# Reading an antibody interface on a DUF3127 protein

A tryptophan sits on a strand of the target, a DUF3127 domain-containing protein from Bacteroidota, offering its broad ring to an antibody Fv. All structures and binding changes described here come from computation, not measurement.

Target sequence: MEIEGSVKLIFETQTFNSGFQKREFVITTKEQYPQDIKFELVKDRIDLVDAYNPGDDLKVHFNIRGNEYNGKYFVNLQAWRIEAIAPQAAEPVDFGSAGLPEEPPMADDGAEDDLPF

Starting Fv: VH: DVQLQESGPSLVKPSQTLSLTCSVTGDSITDDDWSWIRKFPGNRLEYMGYVDIEGSLNYNPSLKSRISITRDTSKNQYYLDLNSVTTEDTATYYCANLQLFYWGQGTLVTVSA VL: DIVLTQSPATLSVTPGNSVSLSCRASQSILAALHWYQQKSHESPRLLIKFAKKLASGIPSRFSGSGSGTDFTLSINSVETEDFGMYFCQQGIFSPYTFGGGTKLEIK

Predicted structure:
């Protein structure tokens, strides 16, 4: 799956006790009602976002990762490729109150129990 | 550790298809993007194309009518086919992952009558 | 296609001196510029990724700088094992492209 947007935030790399590394970043989509979407990069891919700064346009290729923990269901968007969009004037996304998605606050809570080795 | 190894013929005749295999160990080919790169005499490097984790293809437009990249997930291998070769396709061919910076050792392919 | 122009084509240096190698992109590639060393009959060896990040196992005498269109690889106090070819590569716009290379040779 893929989606285009502009970089809003790039977080610092998190290192877990197992040595597992994760890095998160947020894009703002260019649709009629822009959305802020968080992606994660794991392991050897944590550097892919280093080519970019906030405000840069990009295309993110990702997988949807879902899991369950104690009857709660979590979704993470795991990026596996990031591409720059050619520097043309992108059509401005219409301003509008995109309904903020109901973002589960525990998006990563079960992932550590369910991490593949 | 991820390792890439090229294999295939070292000599190909003009107008034939150049066919190479990359064997990948230490990673599943469905978990990464895999590329072919070639280096011509005179040290010019050329990106040829990649296959991504979803099996989608990206080819250098300069090769689009002649190149085919495929993979066999059961053998953990991916392949290059370059049709209708000429002597100008003589190069060292590398399999690589350009996102994670893995490179094979390279294999010289000479196209000669 | 994005053209990467490396200069100089050949750089002669006495070991112990410092050098800088240039790579210029025909349009902005942000920070997606990678530097490789390649010696005869070997695969490219990654030195610097994303303009300025030192690759694992690379000596700290190597460093990179730049963004956008102008990039520099610096080698502080060149050692004899540093002689060879150096390539820049952009990894952000398909088709990915390589510079023409700089040959670093003993003076």
């Amino acid at each position: 799956m893929e989606i285009e947007g502009s970089v809003k935030l790039i977080f610092e790399t998190q290192t877990f006790n197992s040595g597992f590394q994760k890095r998160e970043f947020v894009i703002t989509t260019k649709e009629q009602y822009p959305q802020d979407i968080k992606f994660e990069l794991v392991k050897d891919r944590i550097d892919l976002v280093d080519a970019y700064n906030p405000g840069d346009d990009l295309k993110v290729h990702f997988n949807i990762r879902g899991n369950e923990y104690n009857g709660k269901y979590f979704v993470n968007l795991q990026a596996w490729r990031i591409e720059a969009i050619a520097p043309q004037a992108a059509e401005p996304v219409d301003f509008g109150s995109a309904g903020l998605p109901e973002e589960p606050p525990m998006a990563d809570d079960g992932a550590e129990d369910d991490l593949p080795f | 550790d991820v390792q890439l190894q090229e294999s295939g013929p070292s000599l190909v005749k003009p107008s034939q298809t150049l066919s190479l295999t990359c064997s990948v160990t230490g990673d599943s080919i469905t978990d990464d993007d895999w590329s072919w790169i070639r280096k011509f005499p005179g040290n010019r490097l050329e990106y040829m194309g990649y296959v991504d984790i979803e099996g989608s293809l990206n080819y250098n437009p300069s090769l689009k009518s002649r190149i085919s990249i495929t993979r066999d997930t059961s053998k953990n291998q991916y392949y290059l086919d370059l049709n209708s070769v000429t002597t100008e396709d003589t190069a060292t061919y590398y399999c690589a992952n350009l996102q994670l910076f893995y490179w094979g050792q390279g294999t010289l392919v000479t196209v000669s009558a | 296609d994005i053209v990467l122009t490396q200069s100089p084509a050949t750089l002669s240096v006495t070991p112990g001196n410092s050098v800088s190698l240039s790579c210029r992109a025909s349009q902005s590639i942000l920070a997606a510029l990678h530097w490789y060393q390649q010696k005869s009959h070997e695969s490219p060896r990654l030195l610097i990724k994303f303009a300025k990040k030192l690759a694992s196992g690379i000596p700290s005498r190597f460093s990179g700088s730049g963004s956008g269109t102008d990039f520099t690889l610096s080698i502080n106090s060149v050692e004899t094992e540093d002689f060879g070819m150096y390539f820049c590569q952009q990894g952000i716009f398909s088709p990915y492209t390589f510079g023409g290379g700089t040959k670093l040779e003993i003076k």

HC and LC mark the antibody's heavy and light chains, numbered sequentially; residues without a prefix are the target's. Each candidate is made from, and compared with, the best design so far, called the parent.

## Around Trp80 and Arg45

Could asparagine in place of HC Asp33 cost the binder some of its predicted grip?

Prediction: Yes, the grip loosens greatly. The CDR-H1 aspartate lies against Trp80 and Arg81 and forms a salt bridge with the arginine. Asparagine, similar in size but neutral, yields no reliable pose, suggesting that the charge matters.

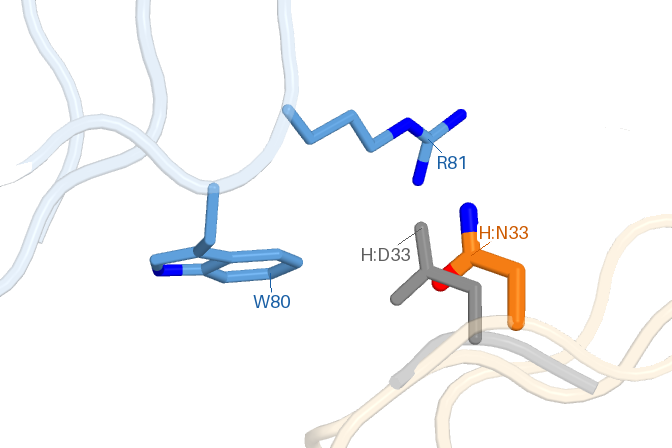
Asparagine in place of HC Asp33 near Trp80 and Arg81, with the old side chain gray, the new orange and target residues blue. Dashes in these pictures mark polar contacts in a single prediction; the text follows the consensus of the predictions, so the two can differ.

Do leucine in place of HC Ile53 and aspartate in place of HC Glu54 together weaken or strengthen the modelled association?

Prediction: They weaken it. Both original CDR-H2 residues rest on Trp80, and the glutamate hydrogen-bonds to the backbone of Met1. A shorter acid might not reach, but the candidate's pose is uncertain and neither change can be singled out.

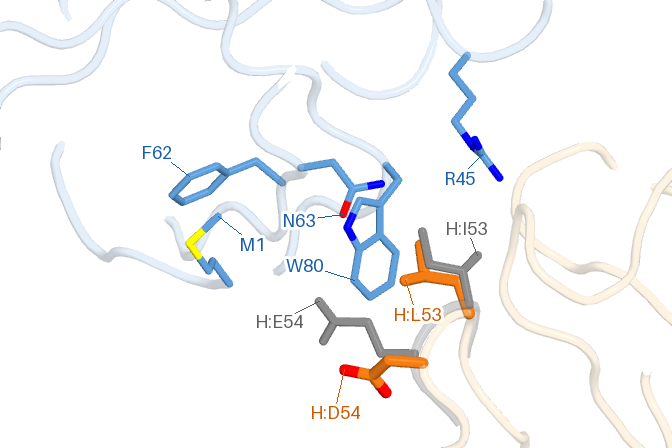
Leucine at HC 53 and aspartate at HC 54, laid onto the parent's pose near Met1 and Trp80.

With glutamate in place of HC Asp52 and isoleucine in place of LC Leu30, does computed binding improve?

Prediction: No, it declines steeply. In the parent, the CDR-H2 aspartate touches Trp80, while the CDR-L1 leucine meets Tyr52 and Asp56. Both changes are conservative, yet no dependable pose emerges, and either could be responsible.

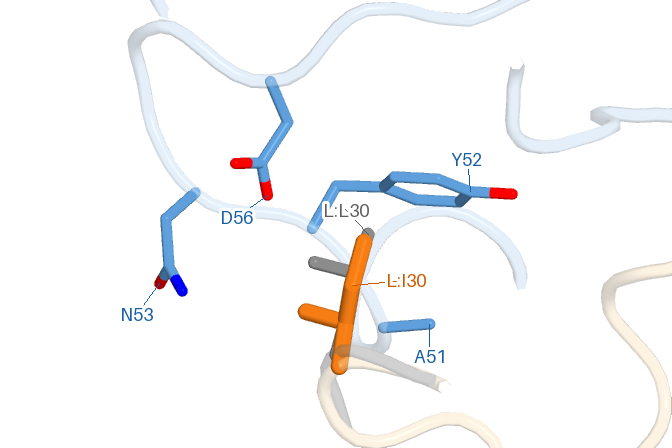
Isoleucine in place of LC Leu30 near Tyr52 and Asp56.

Would I expect to regret ordering asparagine in place of HC Asp32?

Prediction: No, binding improves. This CDR-H1 position trades a salt bridge with helical Arg45 for a hydrogen bond, and the pose shifts. Perhaps the amide satisfies the arginine while shedding water more cheaply than an acid. This candidate becomes the parent.

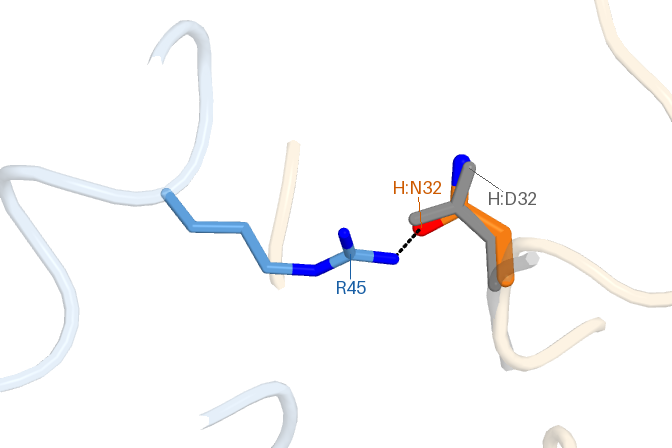
Asparagine in place of HC Asp32 beside Arg45, with the old binder laid onto the new pose.

## From Ala51 across to Met1

Is glycine in place of LC Ala31 predicted to strengthen or weaken binding?

Prediction: Neither; binding stays about the same. The CDR-L1 alanine sits against Ala51, which glycine only grazes in a shifted pose. The methyl group apparently contributes little, and the parent stands.

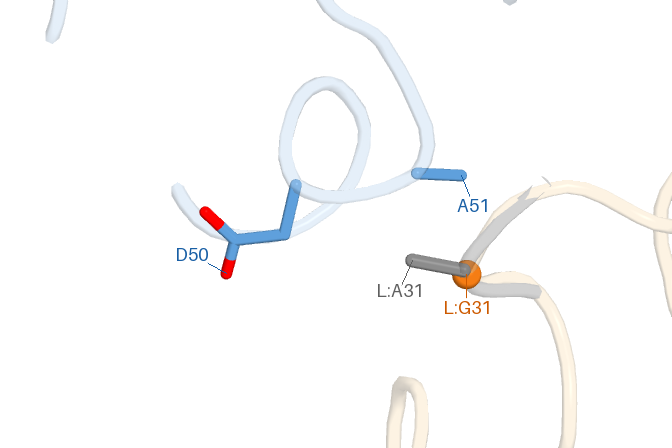
Glycine in place of LC Ala31 near Asp50 and Ala51.

Are tyrosine in place of HC Asp33 and threonine in place of LC Ser28 expected to increase affinity?

Prediction: No, a large decrease is expected, and no trustworthy pose is found. LC Ser28 has no steady target contact, whereas HC Asp33 pairs with Arg81. The changes are not separated, but the earlier asparagine result makes the lost charge the likelier cause.

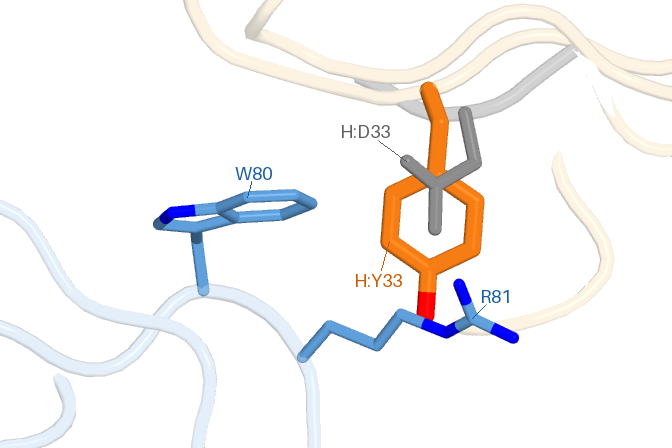
Tyrosine in place of HC Asp33 near Trp80 and Arg81.

Could arginine in place of LC Lys53 loosen the modelled grip?

Prediction: Yes, it loosens. Either residue at this CDR-L2 position forms salt bridges with Asp47 and Asp50, close to the like charge of Arg23. With arginine the pose moves and the packing against Asp47 disappears, so lysine's slimmer tip may fit better.

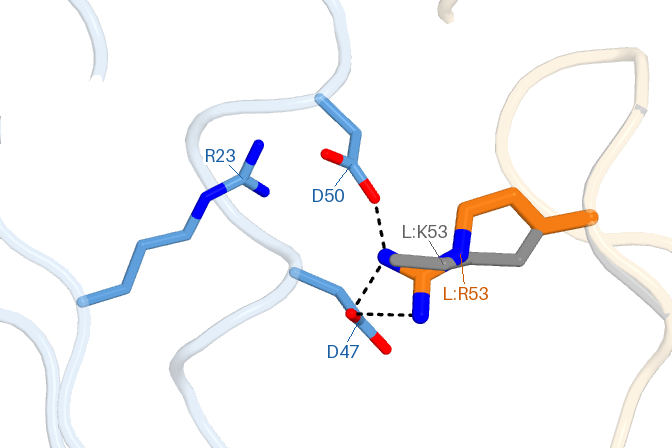
Arginine in place of LC Lys53 near Arg23, Asp47 and Asp50.

Does tyrosine in place of HC Glu54 weaken or strengthen the computed association?

Prediction: It weakens it. Tyrosine still lies on Trp80 but hydrogen-bonds to Asn63 instead of the Met1 backbone. In the altered pose, LC Leu30 gains contact with Asp56 and LC Ala31 a backbone hydrogen bond with Ala51. These gains seem not to replace glutamate's reach to Met1.

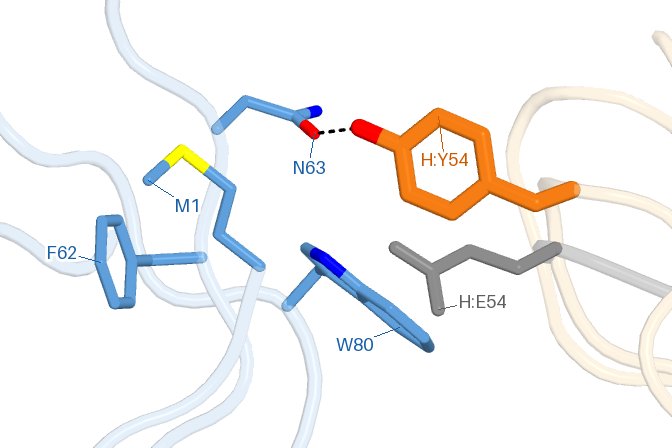
Tyrosine in place of HC Glu54 near Met1, Asn63 and Trp80.

## CDR-H3, CDR-L3 and their surroundings

Does phenylalanine in place of HC Gln99 improve predicted binding?

Prediction: No, binding is on a par. The CDR-H3 glutamine nestles against Leu48 and Arg81; phenylalanine merely brushes Leu48. The pose shifts and LC Tyr96 loses its hydrogen bond to Arg81. The contacts do not explain why this costs so little, and glutamine stays.

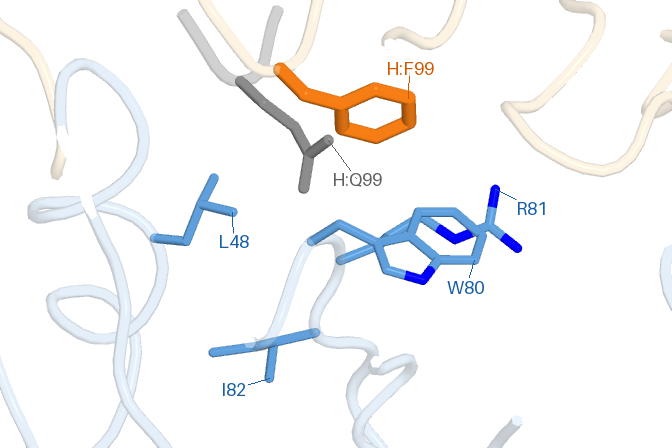
Phenylalanine in place of HC Gln99 near Leu48, Trp80 and Arg81.

Am I likely to regret ordering serine in place of HC Leu57?

Prediction: Probably; binding gets worse. Neither residue at this CDR-H2 position steadily touches the target, but the pose changes. HC Glu54 comes off Trp80, while HC Asp33 gains contact with that ring, LC Ile92 a backbone hydrogen bond with Ala84, and LC Phe93 contact with Pro87. The leucine may act indirectly by supporting its loop.

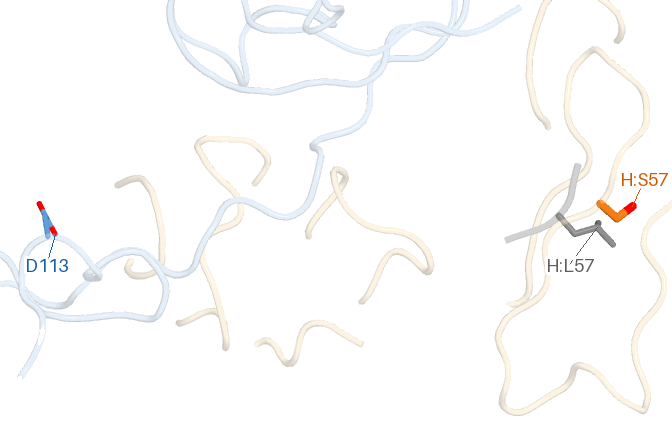
Serine in place of HC Leu57, drawn with Asp113.

Is serine in place of LC Ile92 predicted to strengthen or weaken binding?

Prediction: It strengthens it. The CDR-L3 isoleucine presses on Tyr52 and Ala84, whereas serine scarcely reaches Ala84. Lost contact does not itself explain a gain, though the smaller side chain may let the Fv settle into its shifted pose. This candidate is the new parent.

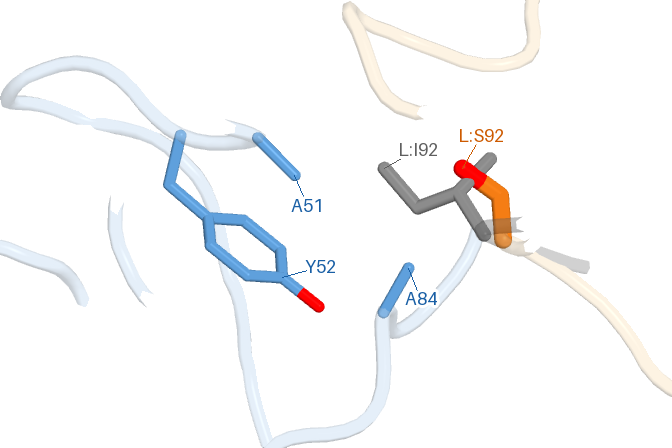
Serine in place of LC Ile92 near Tyr52 and Ala84.

Is asparagine in place of HC Gln99 expected to increase affinity?

Prediction: No, a large decrease is expected. In this parent, glutamine touches Leu48 and Arg81 and hydrogen-bonds to the Trp80 backbone. Asparagine keeps only Leu48, and the bond from LC Tyr96 to Arg81 goes. Phenylalanine loses that bond too, yet is tolerated in the earlier parent, so asparagine may simply be too small for the space.

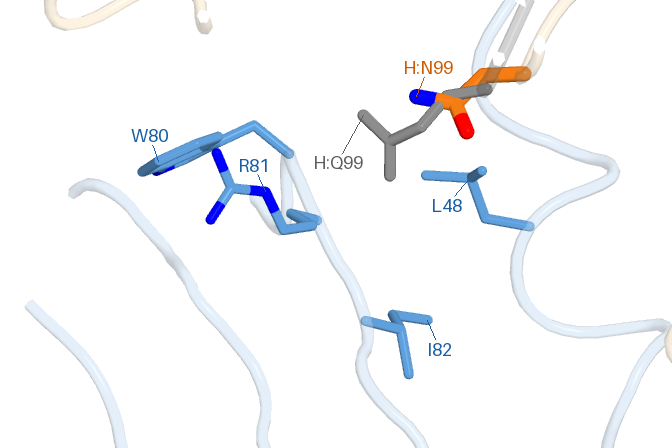
Asparagine in place of HC Gln99 near Leu48, Trp80 and Arg81.

Could leucine in place of HC Tyr102 cost some of the computed grip?

Prediction: Yes, the grip slackens. The CDR-H3 tyrosine hydrogen-bonds to Asp44, while leucine, lacking a hydroxyl, makes no lasting contact. HC Gln99 also leaves Arg81, HC Leu100 leaves Arg45, and LC Phe50 leaves Leu48, suggesting that the tyrosine steadies its neighbours.

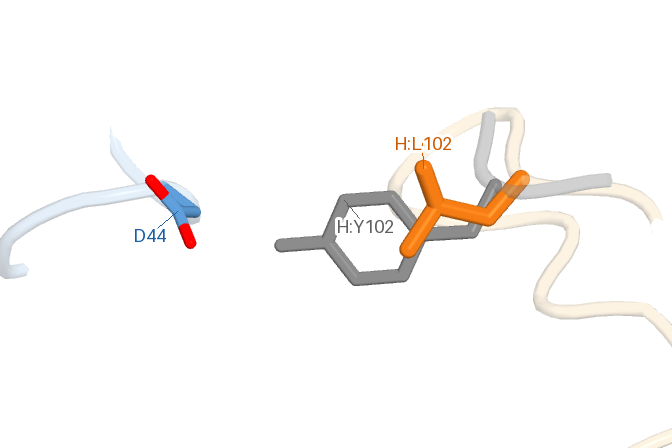
Leucine in place of HC Tyr102 near Asp44.

## The patch around Tyr52 and Ala84

Do phenylalanine in place of LC Leu30 and arginine in place of LC Phe93 together weaken or strengthen the modelled association?

Prediction: They strengthen it. Leucine here touches only Tyr52, while phenylalanine spans Tyr52, Asp56 and Ala84. In CDR-L3, arginine keeps contact with Ala86 but gives up Ala84 and Ile85, and LC Tyr96 gains a hydrogen bond to Glu83. The ring's wider coverage is a plausible contributor, but the gain belongs to the pair, and both changes are carried forward.

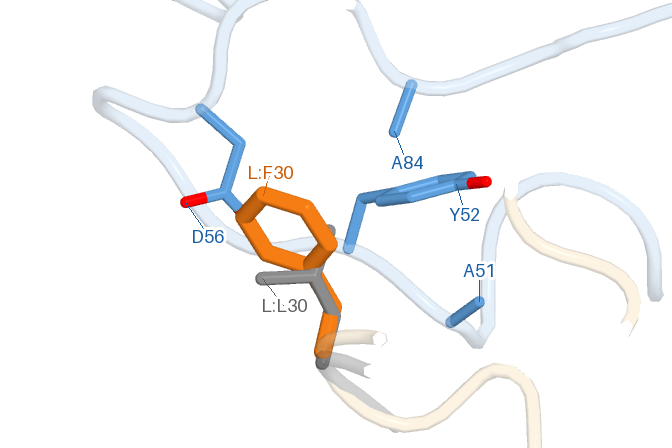
Phenylalanine in place of LC Leu30 near Tyr52, Asp56 and Ala84.

Does lysine in place of LC Phe30 improve predicted binding?

Prediction: No, it falls sharply. Lysine keeps contact with Asp56 and adds a salt bridge there, but abandons Tyr52 and Ala84. A charge pair seems a poor exchange for covering this largely nonpolar patch.

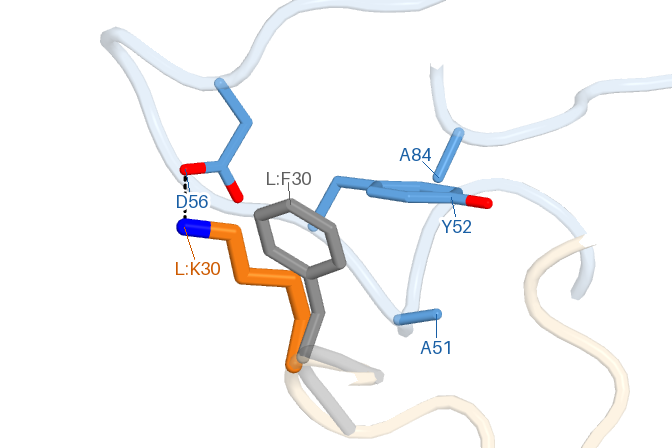
Lysine in place of LC Phe30 near Tyr52, Asp56 and Ala84.

## What this target wants

The best design carries HC Asn32 with LC Phe30, LC Ser92 and LC Arg93. It is predicted to bind far better than the starting Fv, with a confidently modelled interface.

Final Fv: VH: DVQLQESGPSLVKPSQTLSLTCSVTGDSITDNDWSWIRKFPGNRLEYMGYVDIEGSLNYNPSLKSRISITRDTSKNQYYLDLNSVTTEDTATYYCANLQLFYWGQGTLVTVSA VL: DIVLTQSPATLSVTPGNSVSLSCRASQSIFAALHWYQQKSHESPRLLIKFAKKLASGIPSRFSGSGSGTDFTLSINSVETEDFGMYFCQQGSRSPYTFGGGTKLEIK

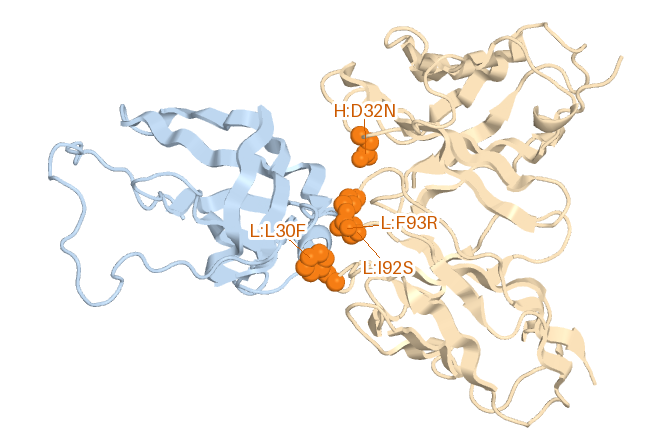
The final complex, with the target pale blue, the binder pale orange and side chains that differ from the start as orange spheres.

Around Trp80 and Arg81, the predictions favor an acid at HC 33, glutamate at HC 54 reaching Met1, and a residue larger than asparagine at HC 99. HC Asp52 and HC Ile53 also cover the tryptophan, though neither is tested alone. Along the helix and its adjoining loop, they favor a neutral amide at HC 32 for Arg45, tyrosine at HC 102 for Asp44, and lysine at LC 53 for Asp47 and Asp50.

Near Tyr52 and Ala84, they favor small serine at LC 92 and an aromatic ring at LC 30, the latter introduced alongside LC Arg93. They argue against neutralizing HC 33, shortening HC 99, putting lysine at LC 30, or assuming that a residue without target contacts, such as HC Leu57, is free to change.